The target is the plasmid-encoded fimbriae regulation protein from Enterobacterales.

Target sequence: MMLNRKDADYYLGKEIMLARIRRGALIPAKVNEEHFWLLIGISSIHSEKIIQALRDYLVFGVSRKDVCERYEVNNGYFSTSLNRLSRISQAAAQMVVYYS

Starting nanobody, numbered sequentially along the chain: QVQLQESGGGLVQAGGSLRLSCAASGRLPFNYVLGWYRQAPGKEREFVATILGDSLTYYADSVKGRFTISRDNAKNTVYLQMNSLKPEDTAVYYCAAARLNPLLLLSPGPSSFDYWGQGTQVTVSS

The predicted pose of the binder on its target:
């Protein structure tokens, strides 16, 4: 029996895309420092306070509460900024196929 | 506008040490790449070391293990500790700073830097 190739190709392509989105996820304490700075470098995030907060959270695993207090960053602003950086990371993970 | 001023250059015997300092007139943001470059007579300006934030460092192969770049945010100053100096380290040393961009991390060429010091001479005698 031959499976419908359009359906099989669609599900394989979706599974590959989801795996790449998972590879782009930014897990607190698990982000390599060089990787973090590359993401910041291609972002439009310029606030020094938010950059330091994101770095300590993602690279060194300082808690969200502590980084927001330490750098006097509003919790909502931190959430928005983290989401922006996460989306950039996810986009980069999807682009990797065009460079390998 | 940031103005950079190097100091600490001089004459030293081979095997000796020097510490270069680079003072900035304005605050150096945490997300700026700070670096040291050098230019020997008749040669192009070459990369020596960079630092980003307070801990992410890169070195030219010719200086690894001998030179250390560091940053003191409280003093708004960047340092280059140069140990085990060789005559081939003789050059004018320049401090540089730039806003972060991805190309600067991967290929730190002099054209990527926005701010430069006037340079300080380091001469290593044999």

Nothing here was measured; all structures and outcomes are computed predictions.

## Trial 1: L52N

L52N replaces a binder CDR2 leucine that rests against target W37. Introduced into the parent sequence (the best design so far), it produces a large loss in predicted binding. The variant cannot be placed reliably on the target, probably because a polar amide is a poor partner for the tryptophan ring.

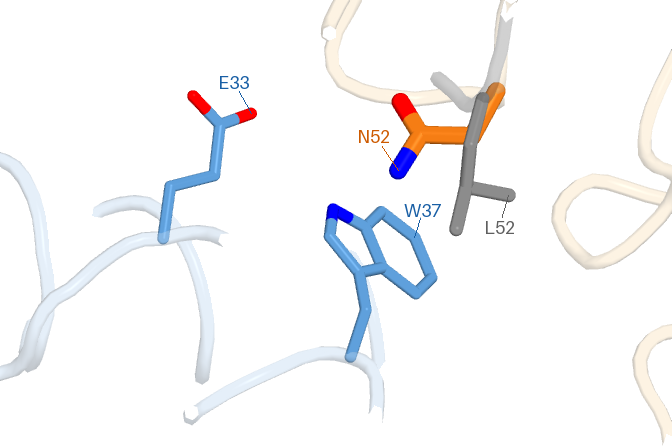
L52N laid onto the parent's pose, with the old side chain gray, the new one orange and target E33 and W37 blue. The close-ups each come from a single predicted structure, whose polar contacts are dashed; the text follows the consensus of the predictions, so the two can differ.

## Trial 2: L100V

L100V shortens a CDR3 side chain that touches target W37, I40 and G41. The verdict is neutral for predicted binding, so leucine stays. Valine reaches only W37, and binder S55 and L56 lose contact with target E33 and E34, respectively. A smaller hydrophobic group seems adequate here.

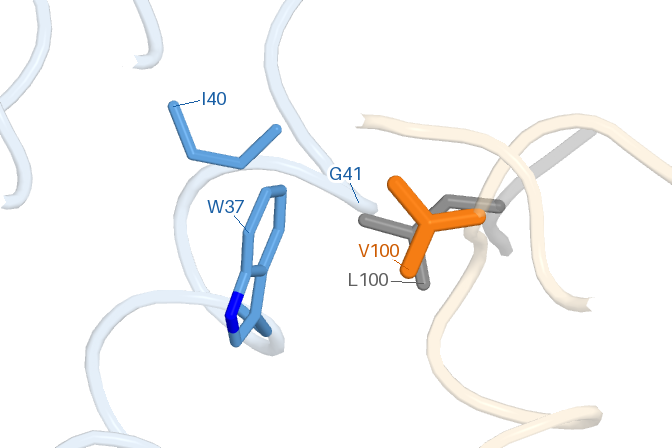
L100V beside target W37, I40 and G41.

## Trial 3: Y58F

Y58F removes the hydroxyl from a CDR2 tyrosine that hydrogen-bonds to target E34. The variant shows no predicted gain or loss and is set aside. The ring now lies against E34, suggesting that the hydrogen bond is dispensable.

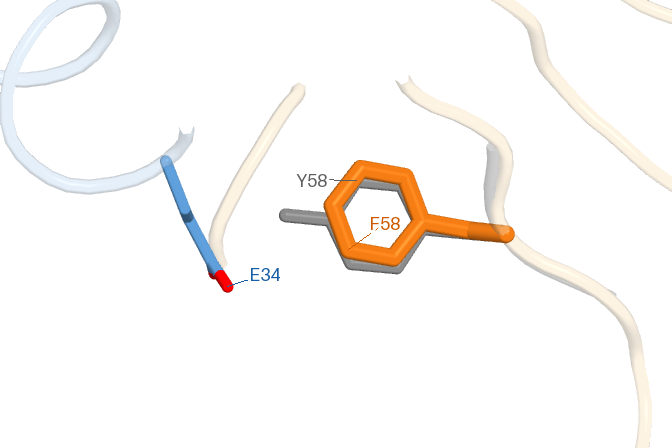
Y58F beside target E34.

## Trial 4: P102V

P102V changes a CDR3 proline that sits against target G41 and I42. In the parent sequence, it produces no net change in modelled binding and is not kept. Valine touches I42 and forms a backbone-to-backbone hydrogen bond with G41, while binder N31 bonds to the backbone of target H46. These bonds may only repay the cost of displacing water.

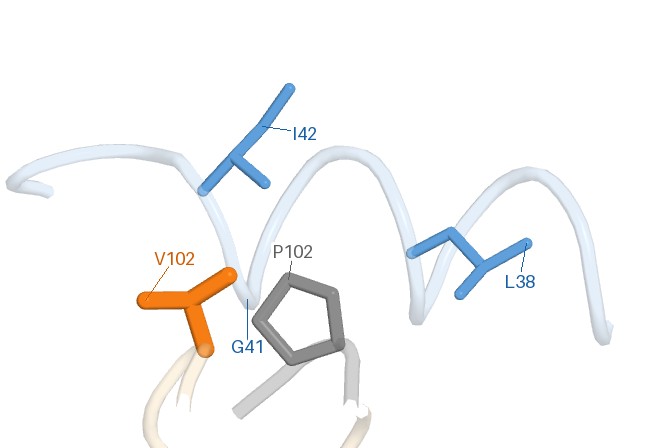
P102V with target L38, G41 and I42.

## Trial 5: L100Y

L100Y puts an aromatic ring where the binder's leucine meets target W37, I40 and G41. The computed verdict is stabilizing for binding, and the swap joins the parent sequence. Tyrosine contacts W37 and G41 and hydrogen-bonds to the W37 backbone. That combination apparently outweighs contacts lost between binder N31, P102 and L105 and target I51, I42 and W37, respectively.

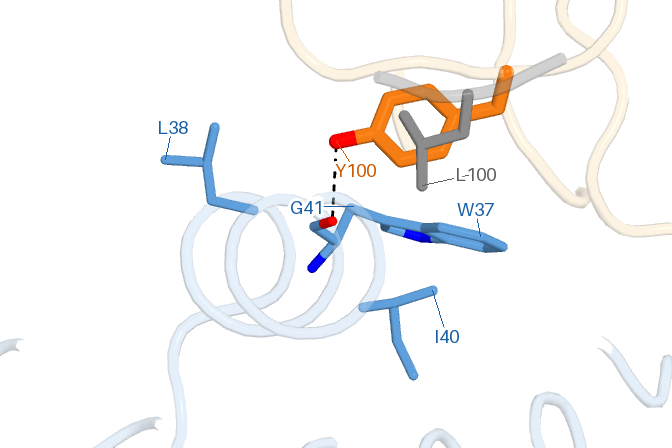
L100Y with target W37, L38, I40 and G41.

## Trial 6: Y100R

Y100R puts a flexible, charged side chain in place of the binder tyrosine lying on target W37 and G41. The variant is dropped, as it is predicted to bind worse. Arginine finds no lasting partner, though binder N31 regains target I51. This largely nonpolar patch probably offers little to a charge.

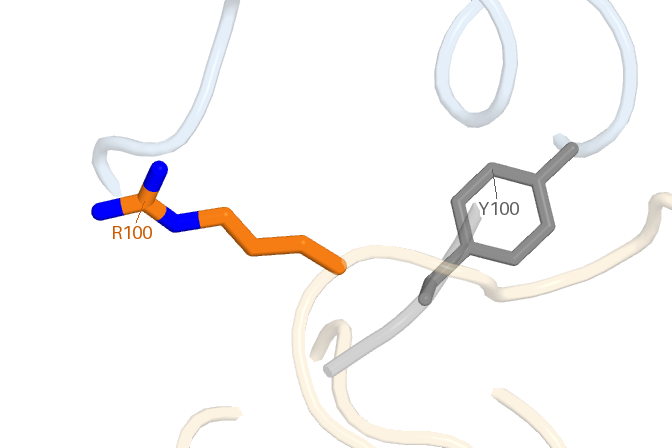
Y100R, with the parent binder laid onto the variant's pose.

## Trial 7: F30R

F30R replaces a CDR1 residue that nestles among target W37, E48, Q52 and R55 and hydrogen-bonds to E48 through its backbone. Introduced into the parent sequence, it produces a large predicted loss in binding and is rejected. No dependable binding arrangement emerges. Arginine likely cannot reproduce the ring's fit, and R55 may repel it.

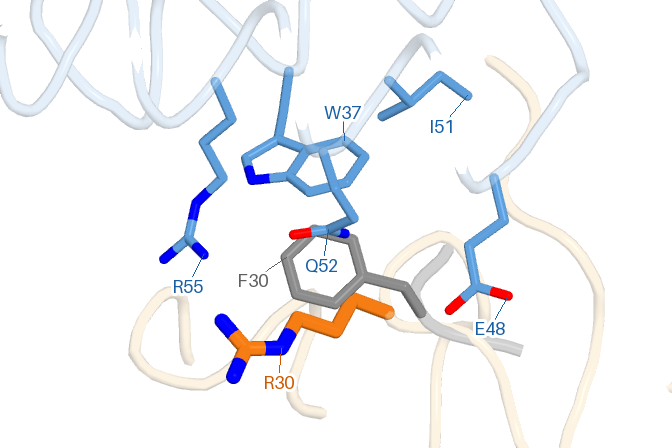
F30R with target W37, E48, I51, Q52 and R55.

## Trial 8: L56G

L56G removes a CDR2 side chain that now leans on target E33, E34 and W37. The verdict is strongly destabilizing for predicted binding, so leucine stays. The binder's placement becomes uncertain. Glycine presumably leaves a gap beside W37 and may loosen the loop.

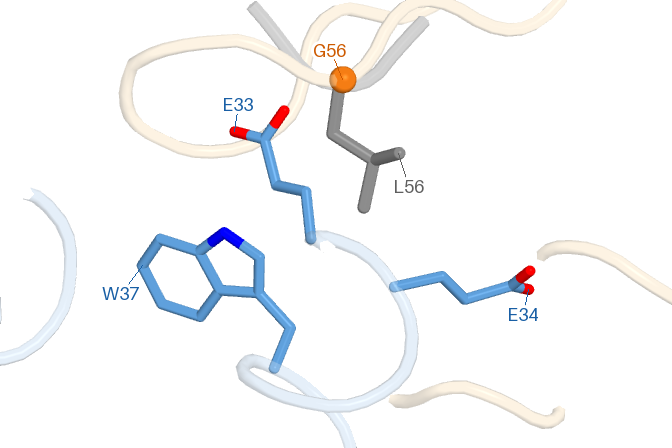
L56G laid onto the parent's pose, with target E33, E34 and W37.

## Trial 9: L56K

L56K puts a positive charge at the same binder position, where leucine touches target E33, E34 and W37. The variant is discarded, with far weaker binding expected. Despite the nearby glutamates, no trustworthy complex is found. Together with glycine, this suggests that the site needs nonpolar bulk.

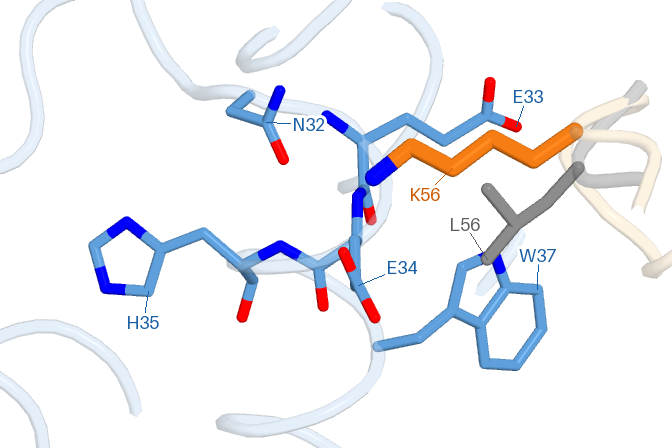
L56K laid onto the parent's pose, with target N32, E33, E34, H35 and W37.

## Trial 10: Y100N

Y100N substitutes a small amide for the binder ring that covers target W37 and G41 and bonds to the W37 backbone. In the parent sequence, it produces a loss in computed binding, so tyrosine stays. Like arginine, asparagine makes no persistent contact, while binder N31 regains target I51. Hydrogen-bonding ability without a hydrophobic body appears insufficient.

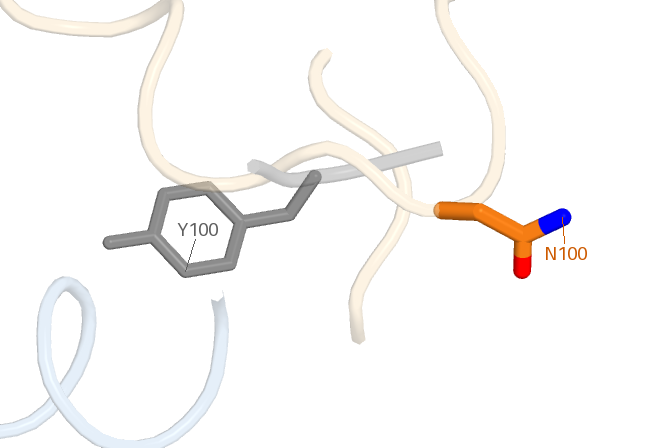
Y100N, with the parent binder laid onto the variant's pose.

## Trial 11: S55H

S55H enlarges a CDR2 serine that hydrogen-bonds to target E33 and R55. The modelled verdict is destabilizing for binding, and serine stays. Histidine keeps the E33 bond and reaches target F60 but loses R55. Binder Y58 settles against target E34, and binder D54 sits near the like-charged target E33. The larger side chain may upset this polar network.

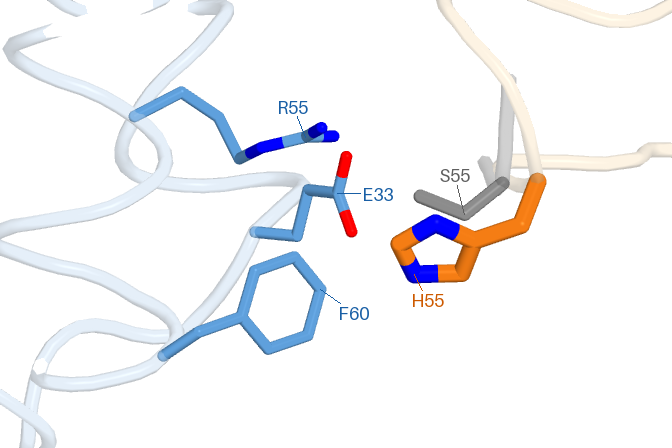
S55H with target E33, R55 and F60.

## Trial 12: S55K

S55K exchanges the same binder serine, bonded to target E33 and R55, for a long, positive side chain. The variant is dropped for weaker predicted binding. Lysine only grazes target E33 and F60, and binder D54 again lies near E33. Both swaps forfeit the bond to R55, which suggests that a small polar residue fits better.

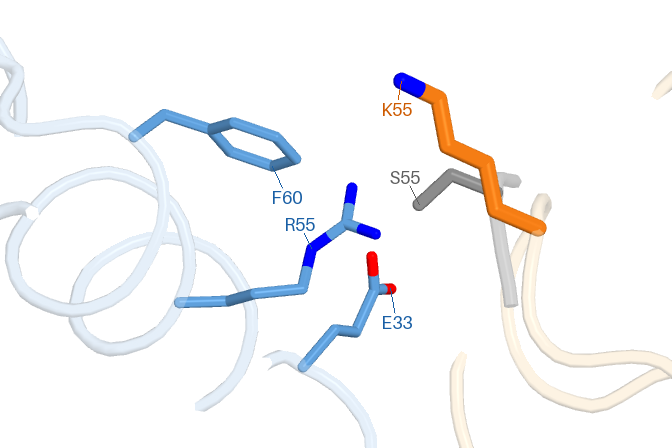
S55K with target E33, R55 and F60.

## Trial 13: P102I

P102I replaces the CDR3 proline, which now touches only target G41. Introduced into the parent sequence, it produces a gain in predicted binding and is carried forward. Isoleucine spans target L38, G41 and I42. In CDR1, P29 gains contact with target E48, F30 with target I51, and N31 bonds to the target H46 backbone. Extra hydrophobic reach may explain the advantage over valine, although valine was tried in a different parent sequence.

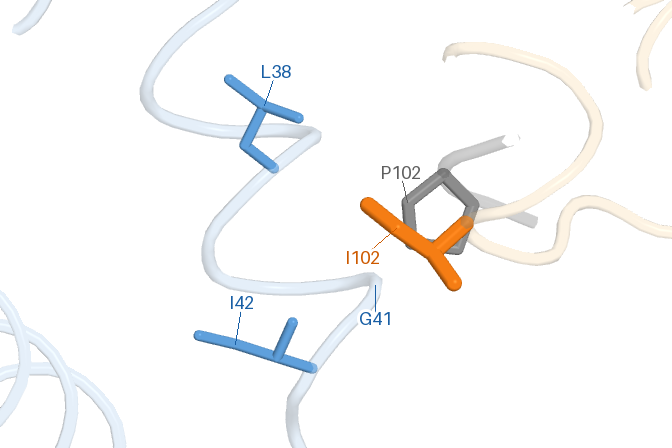
P102I with target L38, G41 and I42.

## Trial 14: F30T

F30T shrinks the binder residue surrounded by target W37, E48, I51, Q52 and R55. The computed verdict is severely destabilizing for binding, so phenylalanine stays. Threonine merely brushes W37 and Q52, binder N31 loses its bond to target H46, and binder L105 leaves W37. As with arginine, losing the aromatic ring is the likely cause.

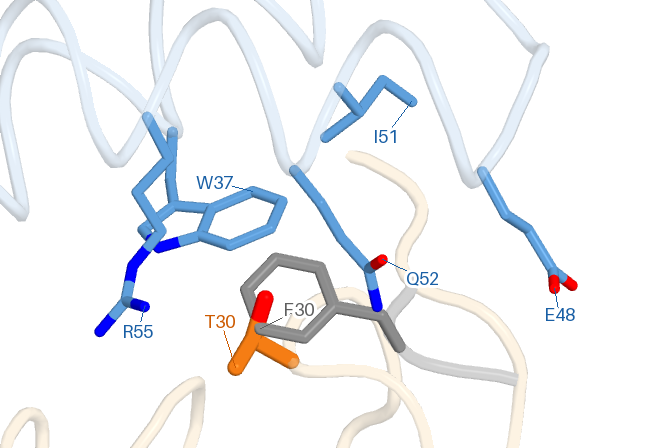
F30T with target W37, E48, I51, Q52 and R55.

## Trial 15: Y58F

Y58F again removes the binder hydroxyl bonded to target E34, now with Y100 and I102 in the parent sequence. The variant brings neither gain nor loss in predicted binding and is not adopted. Ring contact with E34 once more replaces the hydrogen bond, apparently an even trade.

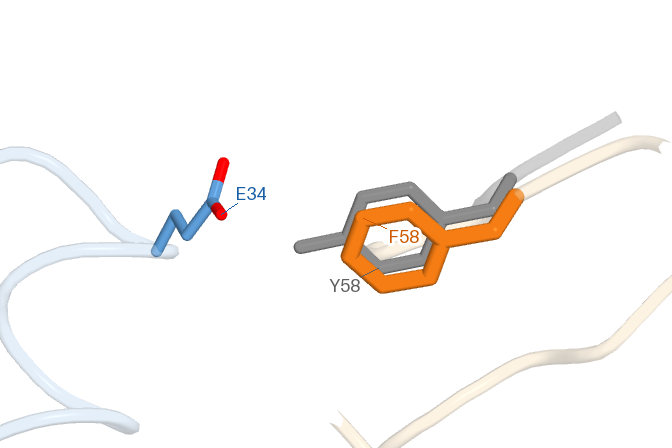
Y58F next to target E34.

## Trial 16: N31S

N31S shortens a CDR1 residue that touches target W37 and bonds to the target H46 backbone. In the parent sequence, it produces a loss in modelled binding and is left out. Serine keeps W37 but hydrogen-bonds to target E48 instead of H46. Binder R27 loses its salt bridge to E48, and the binder's F30 ring parts from target E48 and I51. These losses probably outweigh the new bonding.

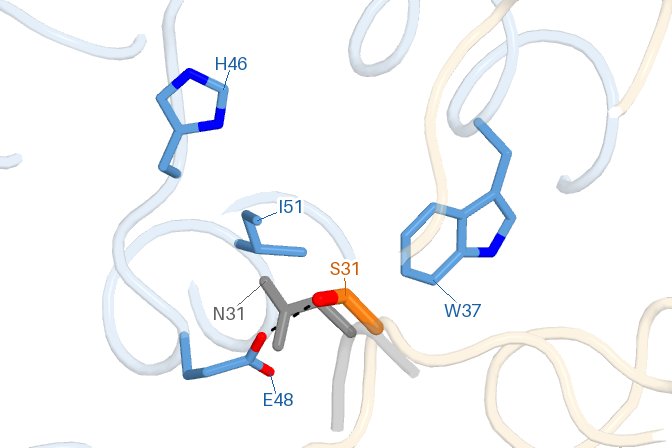
N31S with target W37, H46, E48 and I51.

## Trial 17: L52I

L52I moves the branch point of the CDR2 side chain resting on target W37. The variant is a keeper, predicted to bind better. Isoleucine still meets W37, while binder N31 loses that residue and binder I102 loses target L38. Unlike asparagine, isoleucine keeps the site hydrophobic, but the contacts do not explain its advantage over leucine.

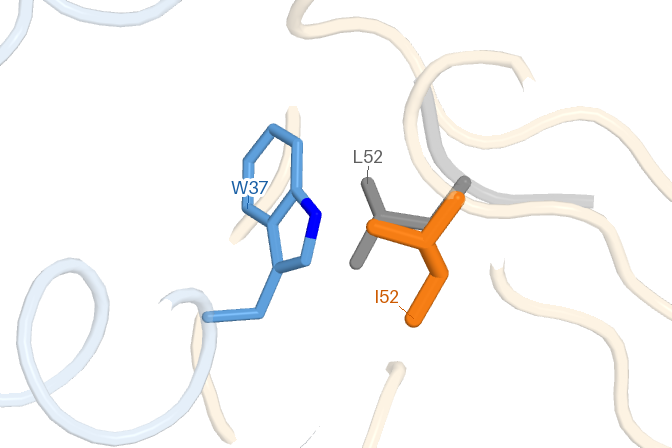
L52I beside target W37.

## What the predictions favor

The best design carries L52I, L100Y and P102I. It is predicted to bind far better than the starting nanobody, with a confidently modelled interface.

Final sequence: QVQLQESGGGLVQAGGSLRLSCAASGRLPFNYVLGWYRQAPGKEREFVATIIGDSLTYYADSVKGRFTISRDNAKNTVYLQMNSLKPEDTAVYYCAAARYNILLLLSPGPSSFDYWGQGTQVTVSS

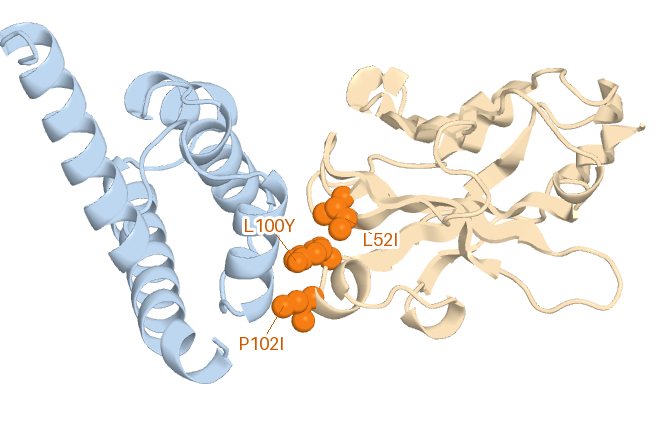
The final complex, with the target pale blue, the binder pale orange and the side chains changed from the start as orange spheres.

The predictions favor a binder that surrounds W37, on the target's mostly helical site, with hydrophobic side chains. That means phenylalanine at binder position 30, isoleucine at 52, leucine at 56 and tyrosine at 100, which also bonds to the target backbone. Binder L105 joins this cluster but was never varied. Isoleucine is preferred at binder position 102, over target G41.

Around that core, they favor keeping binder N31, bonded to the target H46 backbone, and the small S55, bonded to target E33. Salt bridges from binder R27 to target E48 and binder D54 to target R55 are present, though neither was tested directly. Binder position 58 accepts tyrosine or phenylalanine.

The swaps to avoid most are those that strip nonpolar bulk from binder positions 30, 52 or 56. The predictions also disfavor arginine or asparagine at 100, bulky residues at 55 and serine at 31. Nearby target glutamates are not reason enough to add a positive charge, since every such swap tried lowers predicted binding.